# Designing a minibinder for a Frankia NlpC/P60 protein

The binder covers a mixed surface on its target, an NlpC/P60 domain-containing protein from Frankia: an alanine-rich helical face, hydrophobic side chains on nearby strands, and loops bearing aromatic and charged residues. All structures and outcomes here come from computation, and none has been measured.

Target sequence, possibly one domain of the protein: MRKFREPDYGENGFDCSGLTRAAYAAAGITIPRVAQDQFDAGPRLSPGTPLEIGDLVFYGTSEFDITHVGIYIGSGNMVNAPRRGAPVRTETYVRSSYRGATRPAA

Starting binder, 87 residues: MSSSKRILAILVLKYEDKDGNLVNEIYLIVYDEKTGDYKVVLVRGKDSSKRSSASDRPKIYDYPVKDREEAEEIFKEIEEEYEELLQ

Computed backbone of the complex, before any changes:
């Protein structure tokens, strides 16, 4: 099977909330562009609710200063784009700045 | 409810294309609760070290499938291809 298709179609990569928005748009679900607005749109998961694949996980200094978002992929990991121009990466969702999770379309 | 779609699985690949650009591919298994339909969706973005600013957007491709088993087989094939690509 060939992997070559459209090697140049003008993307400049994802930032954190661009990745989550693109993933959810692919699933037919529209979420806001900006991480803070994604957090505010919810629906927020109650503390202690187990995460499911696709949940958005949010980080910041407070719930009113959300600076980063990723997508939970199971087994304690999220996928995220740490900044525009950096590769998408998989890493633990556990950070000291964690502010909670949302489950759009729930 | 405005949406009935659920993301059941996510597979992320990253590789370098023949021009040296980093390519990010996100594969999703998506289930539609209203219709019972499954699909595999690809979101592809490319980071070019030559571009300082751009208004380009990632491309999205849909692959309808019969059931979850077919979607998971596609994921398995994609993972195998990716491992071969990295060798």
């Amino acid at each position: 099977m060939r992997k070559f298709r459209e090697p140049d179609y003008g993307e400049n990569g994802f930032d954190c909330s661009g990745l989550t928005r693109a993933a959810y748009a692919a699933a037919g679900i529209t979420i806001p562009r900006v991480a803070q607005d994604q957090f505010d749109a919810g629906p927020r998961l109650s503390p202690g609710t187990p995460l499911e694949i696709g949940d958005l996980v949010f980080y910041g200094t407070s719930e009113f200063d959300i600076t980063h978002v990723g997508i939970y992929i199971g087994s304690g990991n999220m996928v995220n784009a740490p900044r525009r121009g950096a590769p998408v990466r998989t890493e633990t969702y556990v950070r000291s700045s964690y502010r909670g999770a949302t489950r759009p379309a729930a | 409810m405005s949406s009935s779609k659920r993301i059941l699985a996510i597979l992320v690949l990253k590789y370098e294309d023949k021009d040296g650009n980093l390519v990010n591919e996100i594969y999703l298994i998506v289930y539609d609760e209203k219709t019972g339909d499954y699909k595999v969706v690809l979101v592809r973005g490319k980071d070019s070290s030559k571009r300082s600013s751009a208004s380009d957007r990632p491309k999205i491709y849909d692959y309808p499938v019969k059931d979850r088993e077919e979607a998971e087989e596609i994921f398995k094939e994609i993972e195998e291809e990716y491992e071969e690509l990295l060798q």

Each variant is made from the best design so far, initially the starting binder, and compared with it. Edited residues always belong to the binder.

## 1. G45->A

G45, in the binder's third strand, only grazes target Y9 and F14. What does adding a methyl group with G45->A do?

The variant scores about level with the start and is set aside. Alanine rests against target F14, but binder L28 loses target A23, so the gain and loss may cancel.

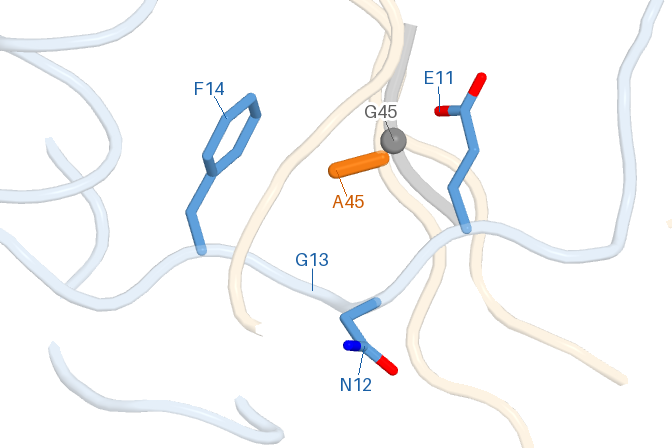
G45->A beside target E11, N12, G13 and F14, with the old side chain gray, the new one orange and target residues blue. These views use one predicted model apiece and draw its polar contacts as dashes; the text goes by what most predictions agree on, which may be fewer bonds.

## 2. L42->Q and D47->Y

In the third strand, L42 has no consistent target partner, while D47 lies against target N12. How do L42->Q and D47->Y fare together?

They score below the start and are dropped. Neither new side chain can be placed reliably, so contacts cannot explain the decline or assign it to one edit.

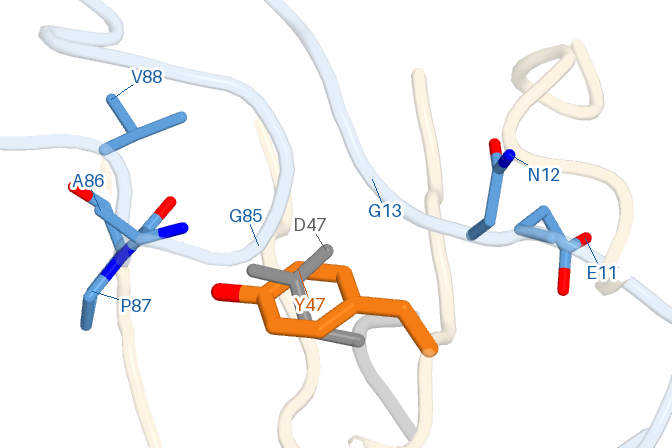
D47->Y, laid onto the earlier design's pose, with target E11 to G13 and G85 to V88.

## 3. D56->R

Loop residue D56 touches target G10. Does reversing its charge with D56->R matter?

The result is roughly a tie, and the start remains the best design so far. The arginine's placement is uncertain, leaving no evidence that it pairs with an acidic target residue.

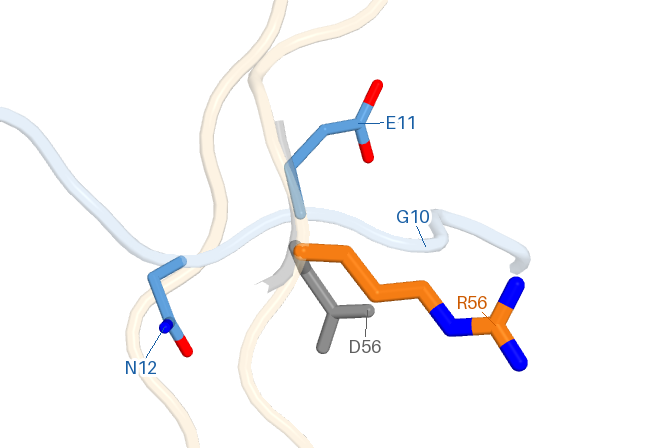
D56->R with target G10, E11 and N12.

## 4. N24->L and A54->E

N24, in the second strand, meets target F14, and loop residue A54 has no regular contact. What follows from N24->L and A54->E?

This variant scores below the start and is not kept. Its modelled position is unreliable. Leucine gives up an amide that can form hydrogen bonds and glutamate adds a charge, but either edit could be responsible.

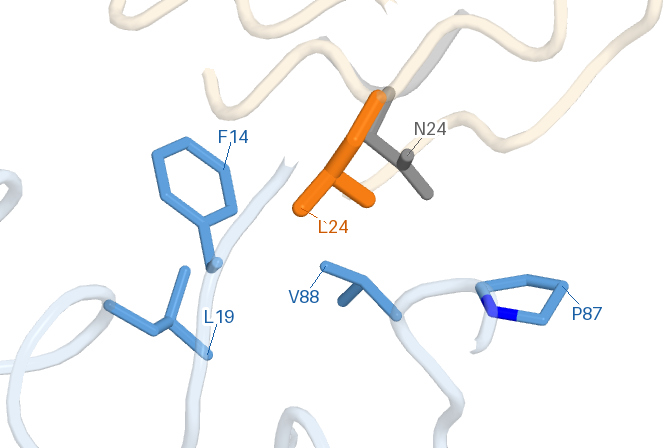
N24->L, laid onto the earlier design's pose, with target F14, L19, P87 and V88.

## 5. L42->V

L42 makes no lasting contact with the target. Does L42->V, which brings a branched residue well suited to strands, change the ranking?

It scores about the same as the start, so leucine stays. Valine brushes target F4, while binder Y61 reaches target P7 and binder I74 reaches target F4. These added contacts bring no clear predicted benefit.

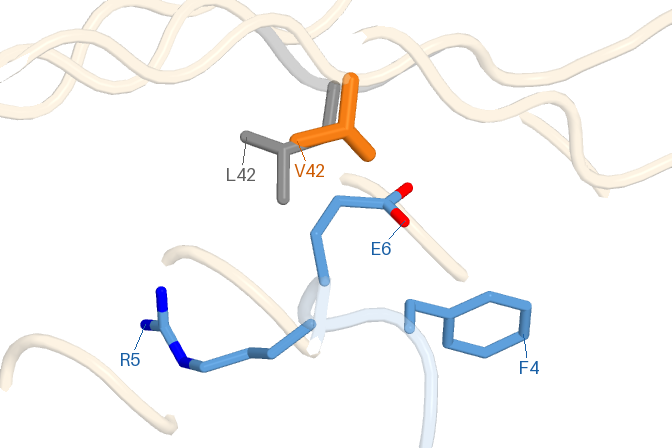
L42->V with target F4, R5 and E6.

## 6. R6->I and D56->S

R6, in the first strand, skims target E52, and D56 sits against target G10. What happens when R6->I and D56->S remove both charges?

The pair scores below the start and is discarded. No dependable pose is available to explain why. Position 56 tolerates arginine, which casts some suspicion on the loss of R6, but serine is not tested alone.

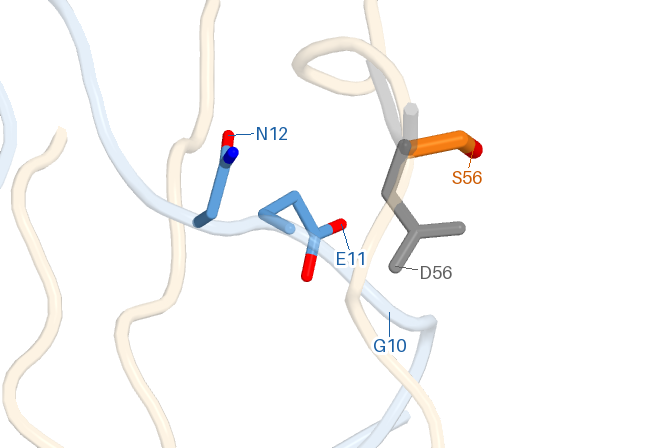
D56->S, laid onto the earlier design's pose, with target G10, E11 and N12.

## 7. L8->V and I10->V

In the first strand, L8 just reaches target I53, while I10 nestles among target I53, I71 and I73. How does trimming both, with L8->V and I10->V, turn out?

The variant scores on a par with the start and is not carried forward. The valines' contacts are uncertain, though keeping hydrophobic character may be enough to make the trimming tolerable.

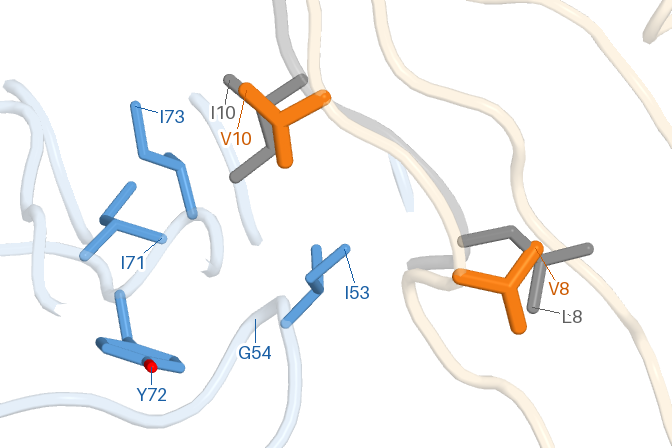
I10->V and L8->V with target I53, G54, I71, Y72 and I73.

## 8. K5->M and R44->T

First-strand K5 lightly touches target A27 and I29. Third-strand R44 lies against target Y9 and hydrogen-bonds to it, but is also near the like charge of target R5. What do K5->M and R44->T do?

Together they score below the start, and neither is kept. Their placement is unresolved. Losing the arginine's hold on target Y9 might cost more than relieving the repulsion gains, although methionine could equally be the cause.

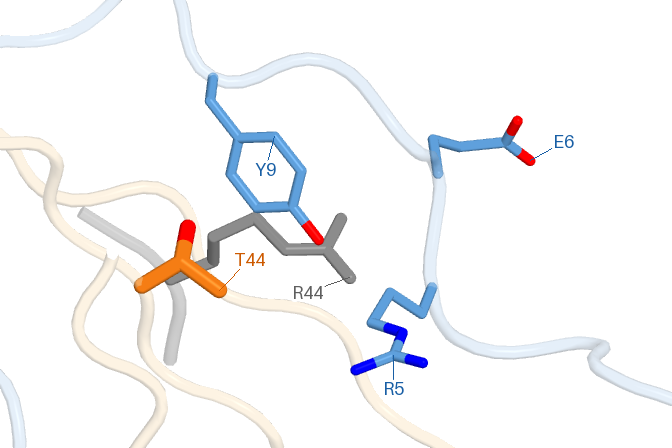
R44->T with target R5, E6 and Y9.

## 9. D56->K and P58->I

Within one binder loop, D56 contacts target G10 and P58 grazes target E11 and F14. Where do D56->K and P58->I leave the design?

It scores about even with the start, which stays in place. Lysine makes only glancing contact with target N12 and R84, and isoleucine finds no stable partner. In this setting the loop seems to gain no real purchase.

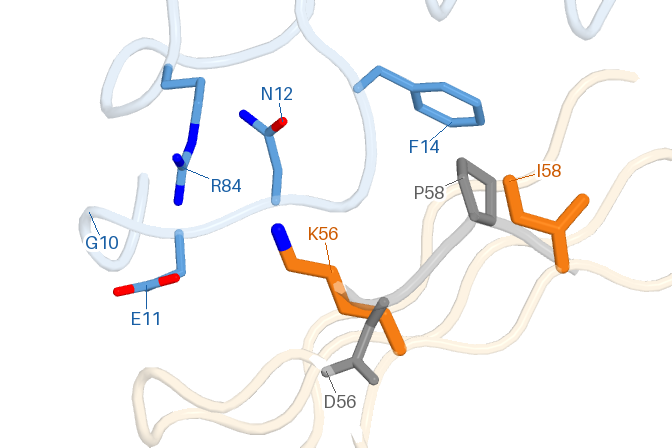
D56->K and P58->I with target G10, E11, N12, F14 and R84.

## 10. K59->W

K59, in the fourth strand, has no persistent target contact. What comes of placing a large aromatic ring there with K59->W?

The ranking is essentially unchanged, and lysine is retained. Tryptophan has no well-defined position against the target, so nothing suggests that its ring finds a pocket.

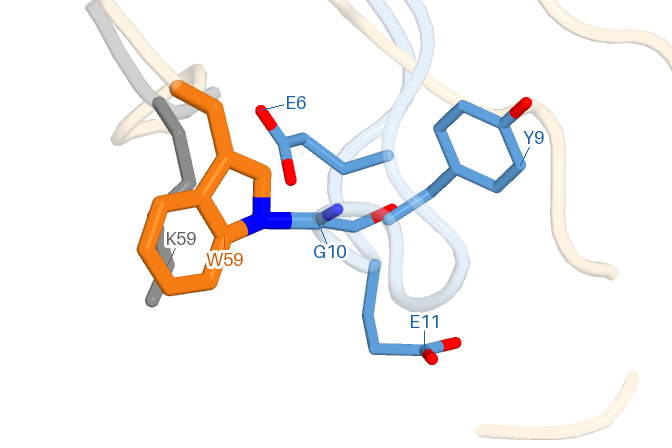
K59->W with target E6, Y9, G10 and E11.

## 11. K14->A

K14, in the first strand, leans on target P87. How does the design respond to K14->A?

It scores far above the start and becomes the best design so far. Alanine keeps the contact with target P87, and binder L22 now meets target G85 and A86, although binder I60 loses target A26. A long, charged lysine is costly to bury, and a methyl group probably lets this part of the sheet settle against the target loop.

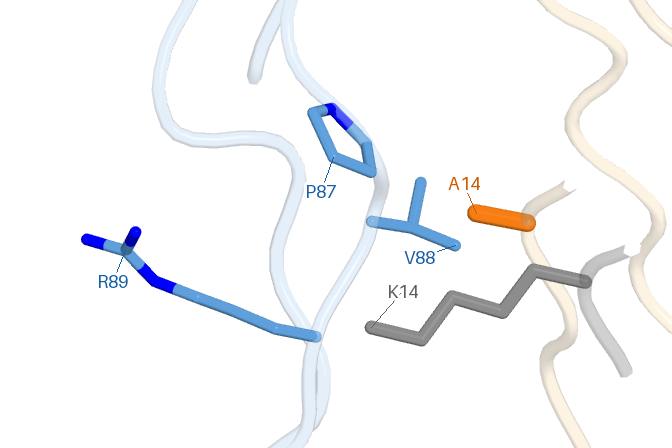
K14->A with target P87, V88 and R89.

## 12. V12->A and S55->F

First-strand V12 contacts target V79 and V88, while loop residue S55 brushes target G10 and E11. With A14 in place, what is the effect of V12->A and S55->F?

The variant scores above the best design so far, and both edits carry forward. The binder shifts, with alanine still touching both target valines. Phenylalanine lies against target E11, and a backbone hydrogen bond links it to target N12. Elsewhere, binder N24 hydrogen-bonds to the backbone of target A86, and binder V23 and V43 reach target Y9 and F14, respectively. The smaller residue may let the sheet reseat while the ring anchors the loop, but their contributions cannot be separated.

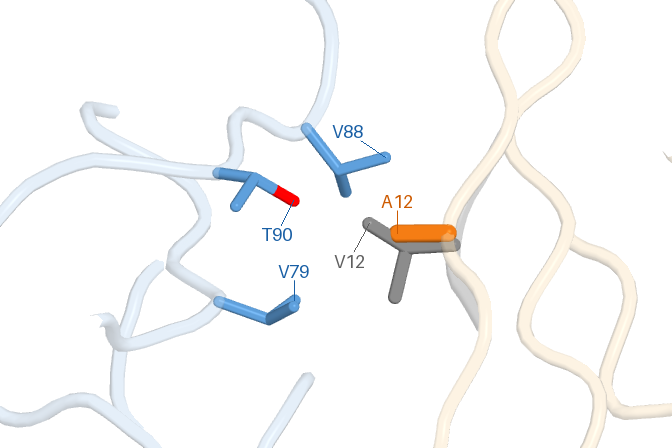
V12->A with target V79, V88 and T90.

## 13. P58->I

Loop residue P58 now rests on target F14 and A22. What does P58->I do here?

It scores above the best design so far and is adopted. As the pose shifts, isoleucine keeps both partners, adds target Y9, E11 and G13, and forms a main-chain hydrogen bond with target E11. Binder N24, I26 and F55 gain target P87, V88 and G13, respectively. Binder A12 loses target V88, and binder V23 and R44 no longer lie against target Y9.

Unlike proline, isoleucine has a backbone NH to donate, and its shape may hold the loop where that bond can form. The same edit brings no gain in variant 9, so its value seems to depend on the intervening edits or on keeping D56.

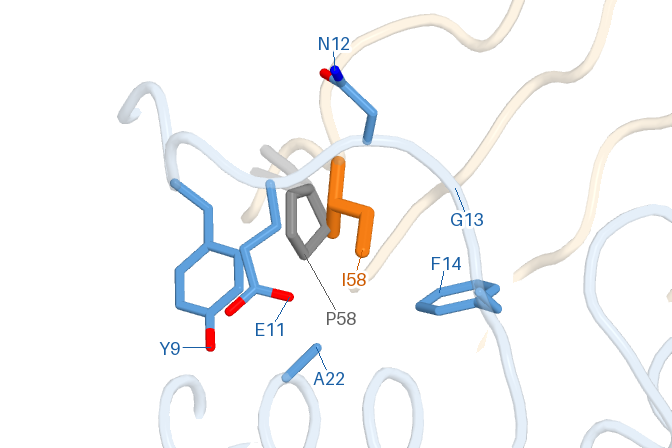
P58->I with target Y9, E11, N12, G13, F14 and A22.

## 14. I58->W

I58 touches target Y9, E11, G13, F14 and A22, and its backbone bonds to that of target E11. How does the larger side chain of I58->W fare?

The variant scores below the best design so far, so isoleucine stays. Tryptophan retains only target F14 and A22, the backbone bond disappears, and binder Y63 loses target R2 as the pose moves. The ring is probably too bulky to let the two loops lie together.

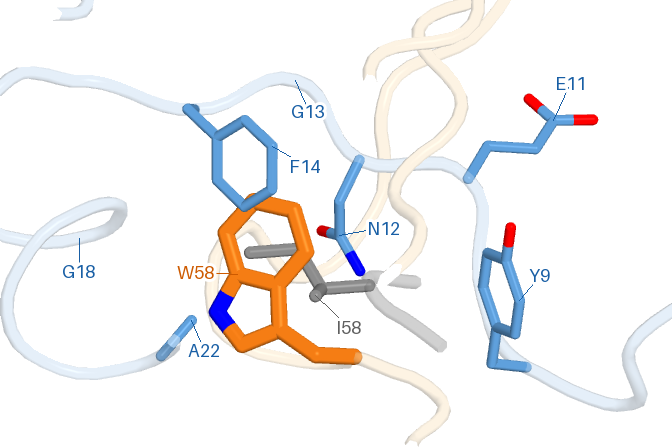
I58->W with target Y9, E11 to F14, G18 and A22.

## 15. I58->V and E81->Q

I58 spans the target's loop around E11 and its helix at A22, whereas E81, in the binder's helix, now has no steady partner. What about I58->V with E81->Q?

This pair scores below the best design so far and is dropped. In a shifted pose, valine only skims target A22 and lacks the backbone bond, while glutamine stays unengaged. Binder I26 loses target V88, and binder F55 loses target G13 and R84. Valine also has an NH, so side-chain fit appears to matter too, though E81->Q may share the blame.

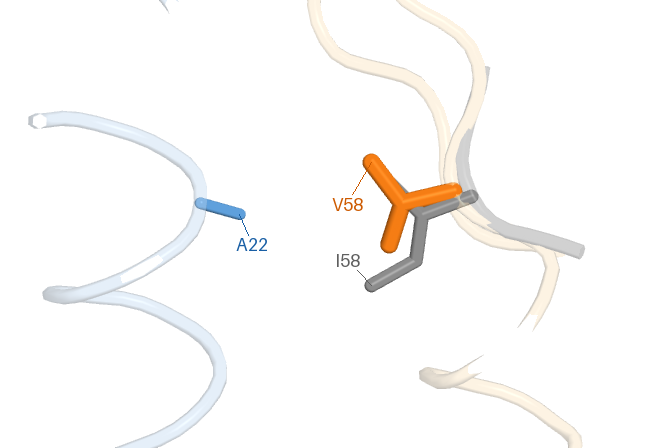
I58->V with target A22, the old binder laid onto the new pose.

## 16. D62->W and I78->E

Fourth-strand D62 shares a backbone hydrogen bond with target R5, and helix residue I78 has no consistent target contact. How do D62->W and I78->E compare?

They score above the best design so far, and both are kept. Tryptophan's backbone pairs with that of target F4, and the residue lies against target F4 and E6. Glutamate finds no regular partner. Binder K5, I7 and L42 gain target I29, G54 and K3, respectively, while binder I58 loses target A22. The broad ring plausibly secures the target's N-terminal stretch along the sheet, but an indirect effect of I78->E cannot be excluded.

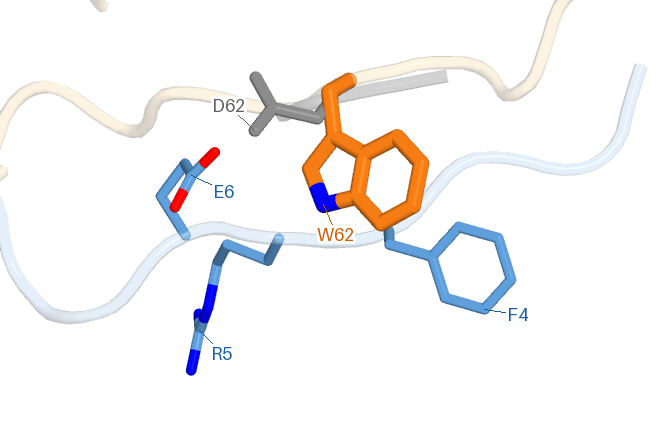
D62->W with target F4, R5 and E6.

## 17. R44->W

Third-strand R44 now sits near another positive charge, target K3. Does R44->W make a difference?

It scores about level with the best design so far and is not adopted. The repulsion is gone, but tryptophan only grazes target F14. In this pose, position 44 appears to contribute little.

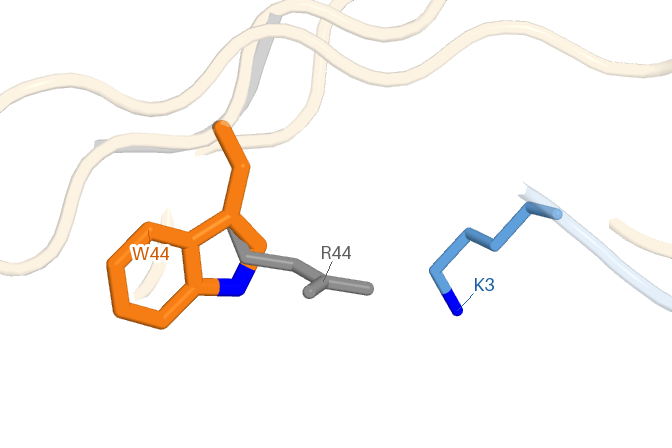
R44->W with target K3.

## 18. I7->L and I60->V

First-strand I7 contacts target Y24, A27 and G54. Fourth-strand I60 touches target E6, Y9 and A26 and pairs its backbone with that of target E6. What results from I7->L and I60->V?

The variant scores below the best design so far, and both isoleucines stay. Leucine loses target G54 and valine loses target A26, with their other contacts intact. Binder S3 loses its backbone bond to target A105, binder I10 loses target I53, and binder K5 trades target I29 for A27. Small changes in branching and length seem to loosen the wider fit, though neither edit is isolated.

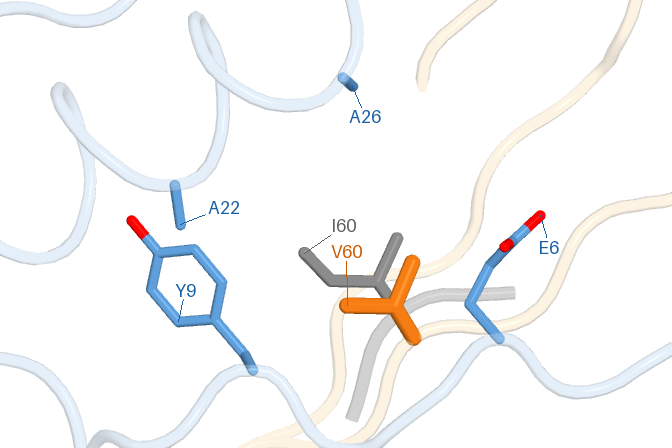
I60->V with target E6, Y9, A22 and A26.

## What this target wants from a binder

The best design overall is variant 16, which carries V12->A, K14->A, S55->F, P58->I, D62->W and I78->E. It scores far above the start, and its interface is predicted with confidence.

Final sequence: MSSSKRILAILALAYEDKDGNLVNEIYLIVYDEKTGDYKVVLVRGKDSSKRSSAFDRIKIYWYPVKDREEAEEIFKEEEEEYEELLQ

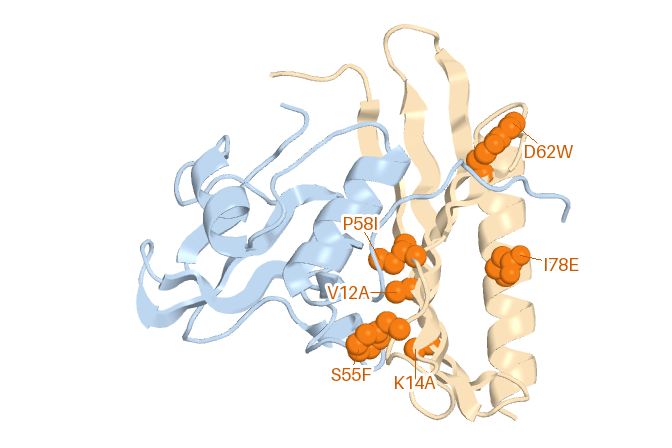
The whole final complex, with the target pale blue, the binder pale orange and side chains that differ from the start as orange spheres.

The predictions favor a largely hydrophobic sheet face. Binder I7, I26, L28, V30, V41, V43 and I60 cover the target's helical surface from L19 to A27, and binder I10 meets target I53, I71 and I73. The clearest preference is for small, uncharged alanine over lysine at binder position 14, facing target P87. Nearby, binder N24 offers an amide to the backbone of target A86 and V88.

Along the target's N-terminal loop, the predictions favor backbone pairing supported by well-fitted side chains. Once A12, A14 and F55 are present, isoleucine is the best residue tried at binder position 58, beside target Y9 to F14. Aromatic binder residues F55, near target N12 and R84, and W62, on target F4 and E6, also appear suitable, although each arrives with a second edit.

The changes to avoid are a return to lysine at binder position 14 and proline or tryptophan at 58. With less certainty, because the edits come in pairs, the predictions also disfavor valine at 58 or 60 and leucine at 7 or 24. Bulk alone, as with tryptophan at 44 or 59, brings no expected gain in binding.